Designing a minibinder against the toxin RelE

The starting design is a 77-residue minibinder that lays an extended N-terminal loop and two helices against the addiction module toxin RelE from Hyphomicrobiales. All structures and binding effects described here are computed, not measured.

Target: MKVVRLKPYMRAMKSLGLGEQAQVQIESVIAKAPDAHPMIRGLRGVRKARFPLPGRGKSGGGRAIYYVAIAPGLLFMMTAYPKNERDDLSPEQRKAILEAIAGIKGVEP

Starting design: SDYDDFNIEDIELDLKELKALLKEAEKDFKEALKFRKTNKLSKEEEEEYDDIESFFKGLIKFLKKQIKKEKKRLAAQ

Predicted complex (target, then binder):
Amino acid sequence: MKVVRLKPYMRAMKSLGLGEQAQVQIESVIAKAPDAHPMIRGLRGVRKARFPLPGRGKSGGGRAIYYVAIAPGLLFMMTAYPKNERDDLSPEQRKAILEAIAGIKGVEP
Amino acid sequence: SDYDDFNIEDIELDLKELKALLKEAEKDFKEALKFRKTNKLSKEEEEEYDDIESFFKGLIKFLKKQIKKEKKRLAAQ
């Protein structure tokens, strides 16, 4: 399987402090079992793989989004980001959490 | 777009492979657009789909260009 690195992926990995050796290591894990990681909802060929980040706890880490083309066996590395950079809370959920926090800050339980 | 610069010089695809990849990419792009239009996505999913759509647009554009180039090369032989 041949790996193709896209510009947003290369830029993101540089920003995360992950050089060539780390990139190859992550890409090798994915290339050995490209179907082992969760699919993006609604798409069969696009997946999100977790990878560890130095200085992050057990709940932290990086995500890489990739596309697998079966013919001719290509792996496109599209982008990457740390877990906390992309909040998966809806605007309503975020508002509810902020309101709950405001209530706690101003008042002793 | 950040996905407009495909540099896969080390990957040689013949005309059949280019057409097959284009067909696969176009199908997946259509599925992404349909899913996004007909489903409610989280904020994270919306950001993922922004990247996914930009990627497919870039890939499809690149493949169409490469198919045209390969057809020209073969016709000149």

The binder's Tyr3, Phe6 and Ile11 follow a nonpolar stretch formed by target Leu6, Met78, Phe76 and Leu74. Its second helix sets Tyr49, Ile52, Phe55 and Phe56 against target Ile40, Leu43, Val46 and Tyr67, while nearby acidic side chains meet target Arg41, Lys48 and Arg86. Each round mutates the parent, the best design so far.

Binder Leu21 grazes the target around Pro72, Lys40 grazes target Arg41, and Glu47 pairs with target Arg86. Would swapping the parent for L21F+K40P+E47H improve predicted binding? Yes, and this variant becomes the parent. Phe21 packs against target Ala69, Pro72 and Phe76, Pro40 hydrogen-bonds through its backbone to target Arg41, and His47 has no steady partner. The ring may fill the nonpolar patch better, but no mutation can be credited alone.

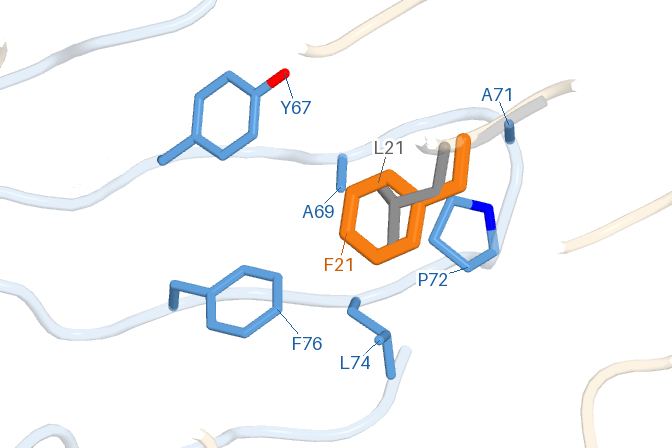
L21F beside target Ala69, Pro72 and Phe76, with the old side chain gray, the new one orange and target residues blue. Dashes in these pictures mark polar contacts in a single prediction; a bond that most other predictions lack is treated as absent in the text.

Binder Glu48 touches target Ile40, salt-bridges Lys48 and hydrogen-bonds to Tyr81. With E48Y, does the modelled hold change? Yes, it weakens. The tyrosine packs on target Ile40 and Ile65 but makes neither polar link, suggesting that packing cannot replace the carboxylate.

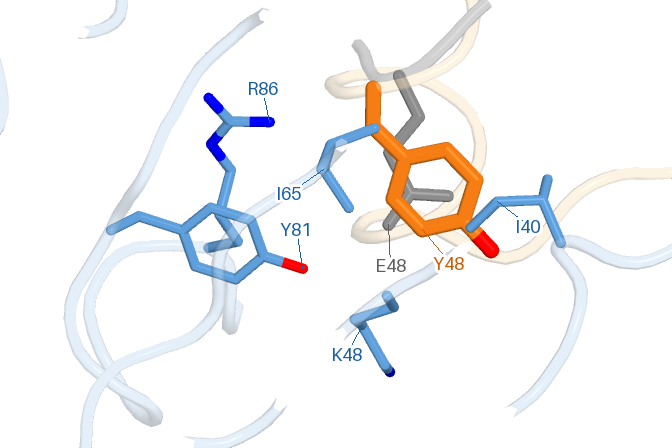
E48Y with target Ile40, Lys48, Ile65, Tyr81 and Arg86.

Binder Phe6 and Phe55 both lie on target Leu6 and Phe76, and Glu48 pairs with target Lys48. Could F6R+E48D+F55L give a tighter predicted hold? No, a far looser one. The variant finds no reliable placement, perhaps because two rings leave a shared hydrophobic patch, one replaced by a charge.

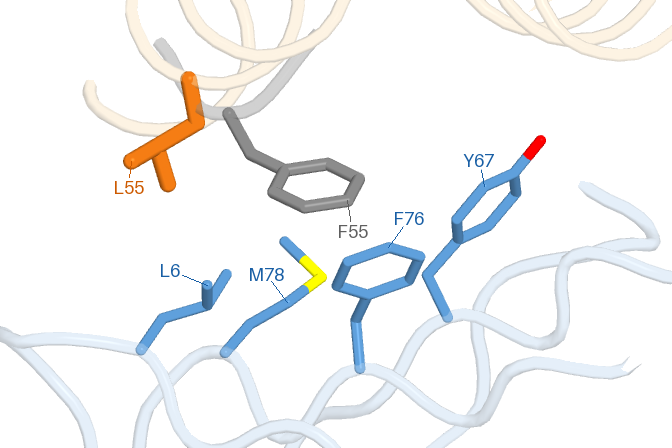
F55L, overlaid on the parent's pose, with target Leu6, Tyr67, Phe76 and Met78.

Binder Tyr3 contacts target Leu6, Pro8 and Met78, Ile11 touches target Lys2 and Leu74, and Phe21 reaches target Phe76. Could Y3F+I11F+F21V cost some predicted grip? Yes, a great deal. Phe3 keeps only target Leu6, losing a hydrogen bond to the Met78 backbone. Phe11 trades target Leu74 for Val4, and Val21 falls short of Phe76. Any of these may contribute.

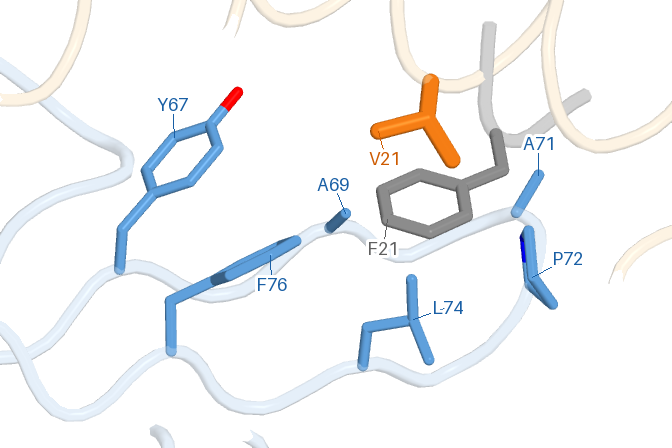
F21V with target Ala69, Pro72, Leu74 and Phe76.

Binder Ala25 only brushes target Tyr67. Does A25K improve predicted binding? No, it makes it much worse. The lysine packs against and hydrogen-bonds to that tyrosine, but the binder shifts and its Phe21 leaves target Phe76. There is probably too little room for a long side chain.

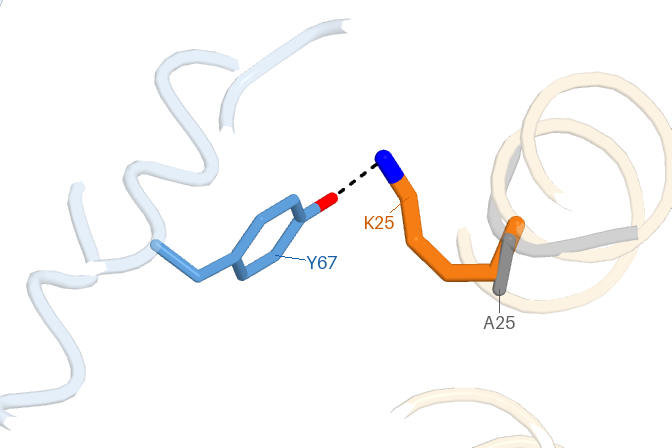
A25K beside target Tyr67, with the parent overlaid on the new pose.

Binder Asp51 rests on target Thr79. Does computed binding rise after D51A? No, it falls. Alanine scarcely reaches target Met78 or Thr79. The lost charge may matter too, since this aspartate pairs with target Arg86 in the starting design.

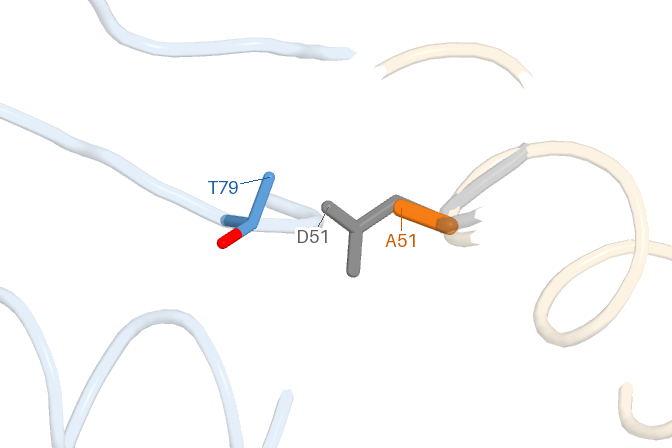
D51A near target Thr79, with the parent overlaid on the new pose.

Binder Phe6 sits on target Leu6 and Phe76, Ala32 on target Leu43, and Leu59 on target Tyr67. Would F6M+A32F+L59Y be a predicted improvement? No, a severe setback. No dependable pose emerges, so crowding by the two new rings and loss of the old one are only candidate explanations.

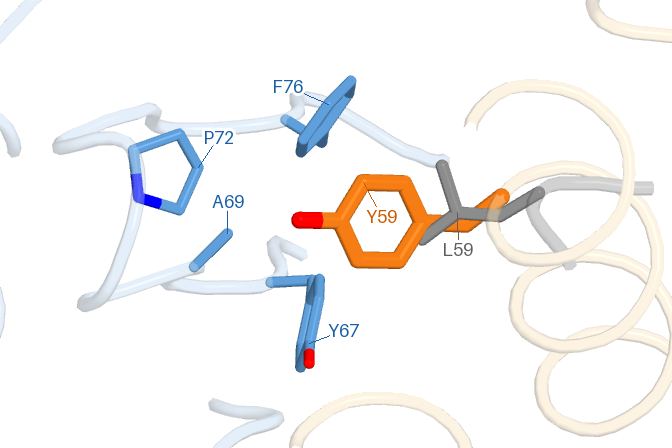
L59Y, overlaid on the parent's pose, with target Tyr67, Ala69, Pro72 and Phe76.

Binder Asp5 touches target Lys7, Ala20 skims target Ala71, and Pro40 bonds to target Arg41. Does D5L+A20V+P40E hold on any differently in the model? Yes, less well. Leu5 has no lasting contact, Val20 and Glu40 only skim the target, and binder Tyr3 loses its backbone partner, target Met78. A disturbed N-terminal loop may be responsible.

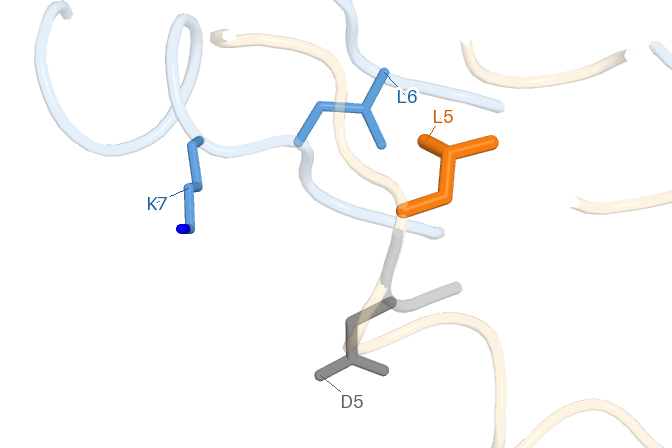
D5L with target Leu6 and Lys7.

Binder Tyr3 rests on target Leu6, Pro8 and Met78, Ile11 on target Lys2 and Leu74, and Glu45 pairs with target Arg41. Could Y3L+I11K+E45A tighten the predicted hold? No, it loosens greatly. The binding arrangement becomes uncertain, plausibly because a ring and a salt bridge go while a positive charge arrives beside target Lys2.

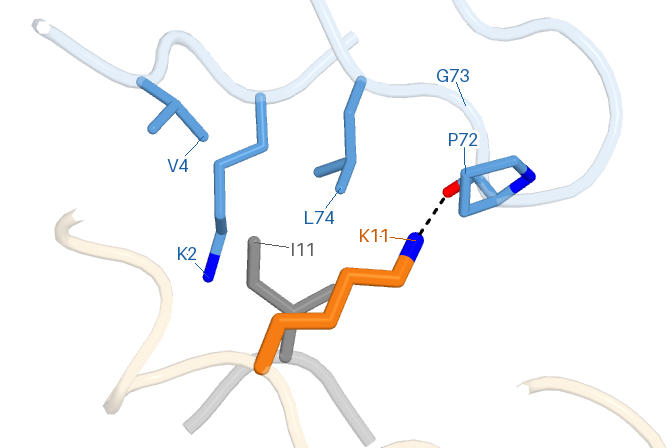
I11K with target Lys2, Val4, Pro72 and Leu74.

Binder Ile11 covers target Leu74, Leu13 meets target Pro72, and Phe56 lies on target Val46 and Tyr67. Could I11Q+L13D+F56M cost the binder some modelled grip? Yes, it drops sharply, leaving no trustworthy pose. Two nonpolar contacts turn polar and a ring disappears, which likely leaves hydrophobic target surface poorly covered.

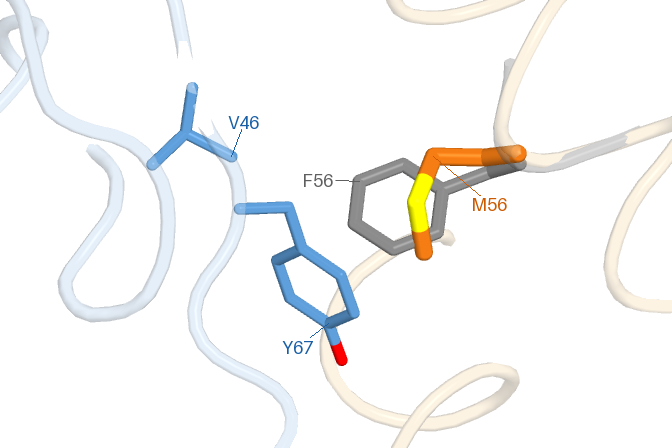
F56M, overlaid on the parent's pose, with target Val46 and Tyr67.

Binder Ala20 skims target Ala71, Glu24 hydrogen-bonds to the backbone of target Ile70 and Ala71, and Glu45 pairs with target Arg41. Does A20V+E24Y+E45S improve computed binding? No, it is far worse. Tyr24 just grazes target Arg44, while Val20 and Ser45 make no stable contact. The lost polar links are a possible cause.

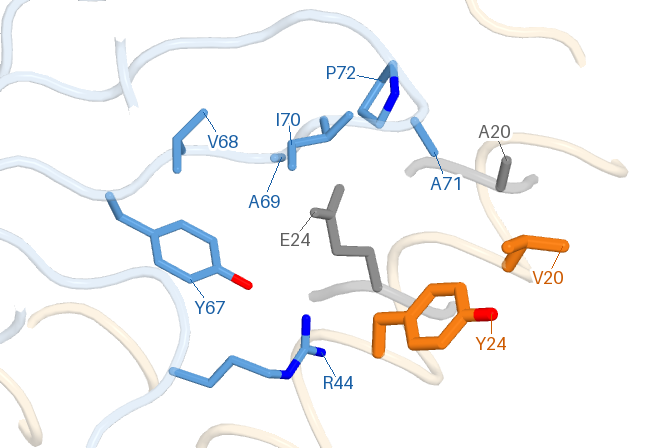
E24Y and A20V with target Arg44, Ala69, Ile70 and Ala71.

Binder Tyr3 packs on target Leu6, Pro8 and Met78 and bonds to the Met78 backbone. Does predicted binding rise after Y3D? No, it plunges. Aspartate makes no lasting contact, and neighboring Asp2 loses target Arg11. The tyrosine apparently anchors this end of the loop.

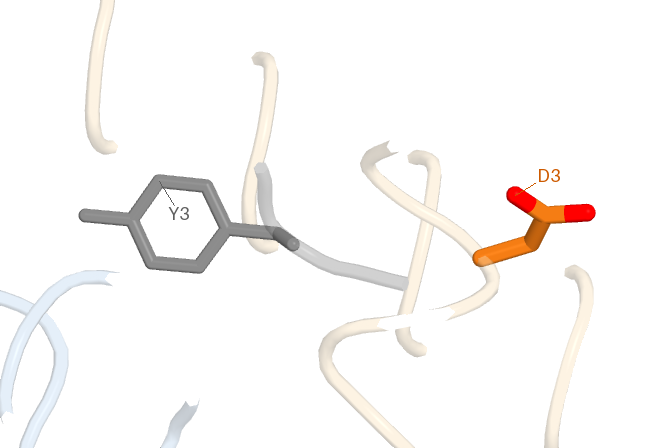
Y3D, with the parent overlaid on the new pose and no target residue near enough to draw.

Binder Tyr49 covers target Ile40 and Leu43 and bonds to the target's Arg41 backbone. Would swapping in Y49S improve predicted binding? No, it is a setback. Serine still hydrogen-bonds to target Arg41 but loses the packing, so the ring seems to matter beyond its hydroxyl.

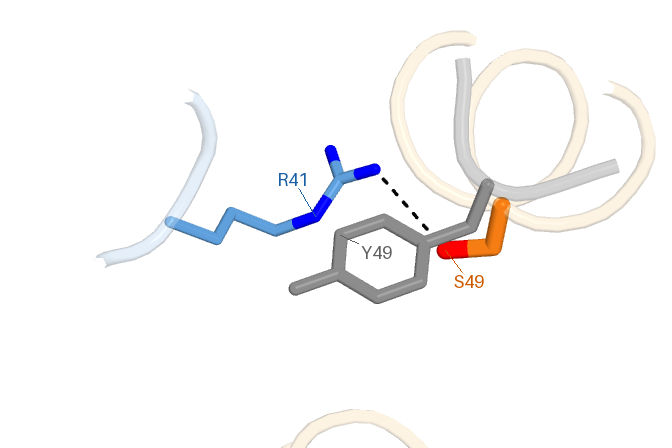
Y49S near target Arg41, with the parent overlaid on the new pose.

Binder Glu48 touches target Ile40 and links to Lys48 and Tyr81. With E48D alone, does the modelled hold change? Yes, it strengthens, and this variant becomes the parent. Aspartate keeps both polar links, packs on target Ile65 and adds a salt bridge to Arg86, while binder Lys43 now meets target Asp87 through Leu89. The shorter acid may let the helix settle closer. The earlier loss with F6R+E48D+F55L therefore probably arose from the other two mutations.

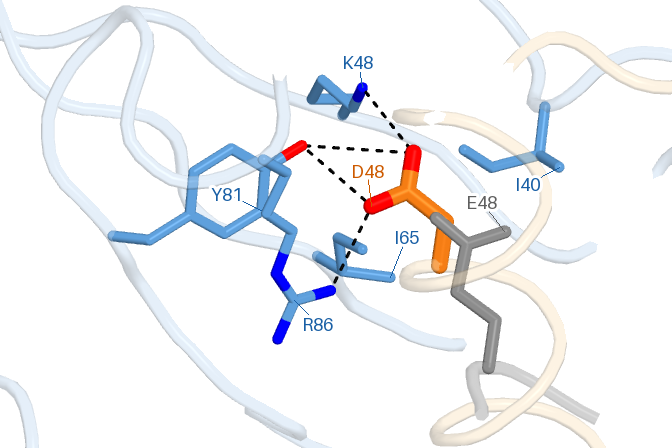
E48D with target Ile40, Lys48, Ile65, Tyr81 and Arg86.

Binder Glu45 pairs with target Arg41, Glu46 brushes target Gln93, and Asp51 now meets target Thr79 and Arg86. Could E45V+E46K+D51G give a tighter predicted hold? No, a much looser one. The pose moves and none of the new residues keeps a steady contact. Removing three acids near a basic surface likely hurts, and glycine may also weaken the helix.

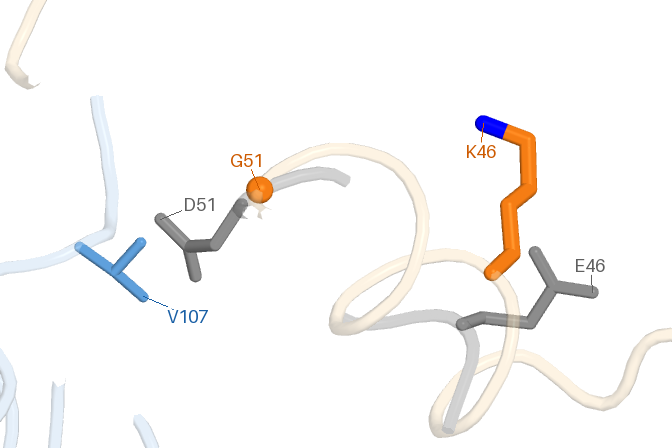
D51G and E46K with target Val107, the parent overlaid on the new pose.

Binder Glu46 has only its light contact with target Gln93. Could E46T cost some predicted grip? No, the grip stays about as before, and the parent is kept. Threonine brushes the same residue, suggesting a peripheral position.

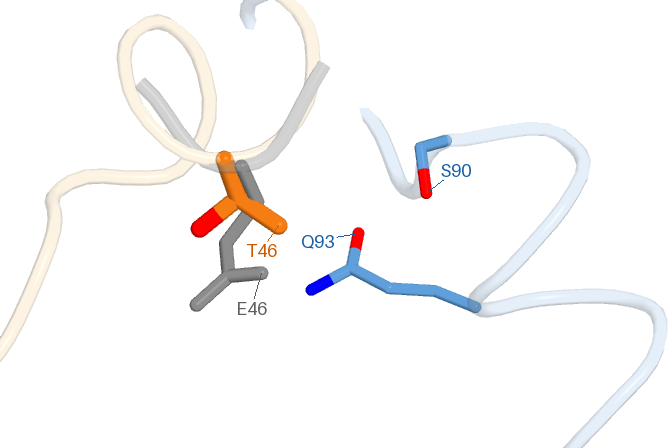
E46T with target Ser90 and Gln93.

Binder Pro40 hydrogen-bonds through its backbone to target Arg41. Does P40E improve predicted binding? No, it is roughly neutral, and the parent stays. Glutamate keeps the bond, which needs no particular side chain. This hints that D5L or A20V drove the loss with D5L+A20V+P40E, although the parent was different then.

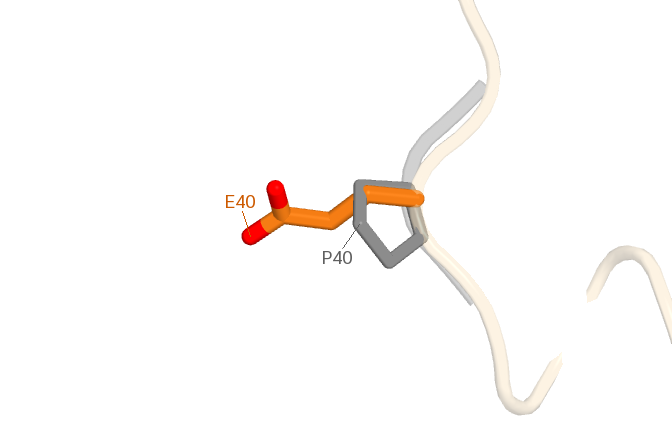
P40E, with no target residue near enough to draw.

The best design overall is L21F+K40P+E47H+E48D, predicted to bind far better than the start, with a confidently modelled interface.

Final design: SDYDDFNIEDIELDLKELKAFLKEAEKDFKEALKFRKTNPLSKEEEHDYDDIESFFKGLIKFLKKQIKKEKKRLAAQ

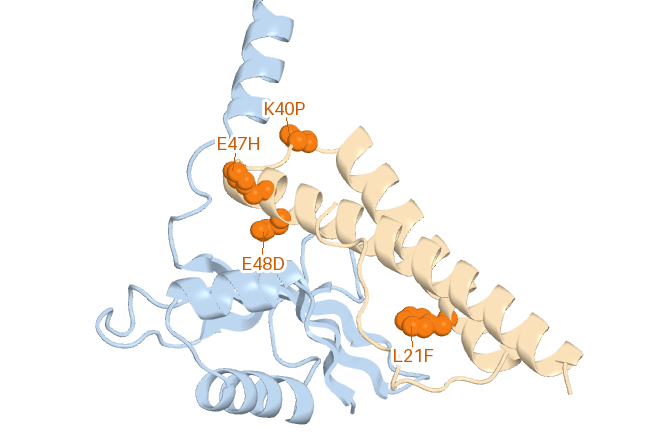
The final complex, with the target pale blue, the binder pale orange and side chains that differ from the start as orange spheres.

The predictions favor a binder that covers RelE's nonpolar surface with rings and meets its basic residues with acids. Single mutations support binder Tyr3 against target Leu6, Pro8 and Met78, and Tyr49 over target Ile40 and Leu43. They also favor an acid at binder position 48, preferably aspartate, facing target Lys48, Tyr81 and Arg86, along with Asp51 nearby and a small residue at position 25.

Evidence from grouped mutations is less certain, but favors keeping binder Phe6, Phe21, Phe55 and Phe56 aromatic, Ile11 and Leu13 aliphatic, and Glu45 paired with target Arg41. Binder positions 40 and 46 tolerate the single swaps tried. The computed results argue against shrinking the anchoring rings, putting charges on hydrophobic patches, stripping acids that face the target's basic residues, and crowding target Tyr67.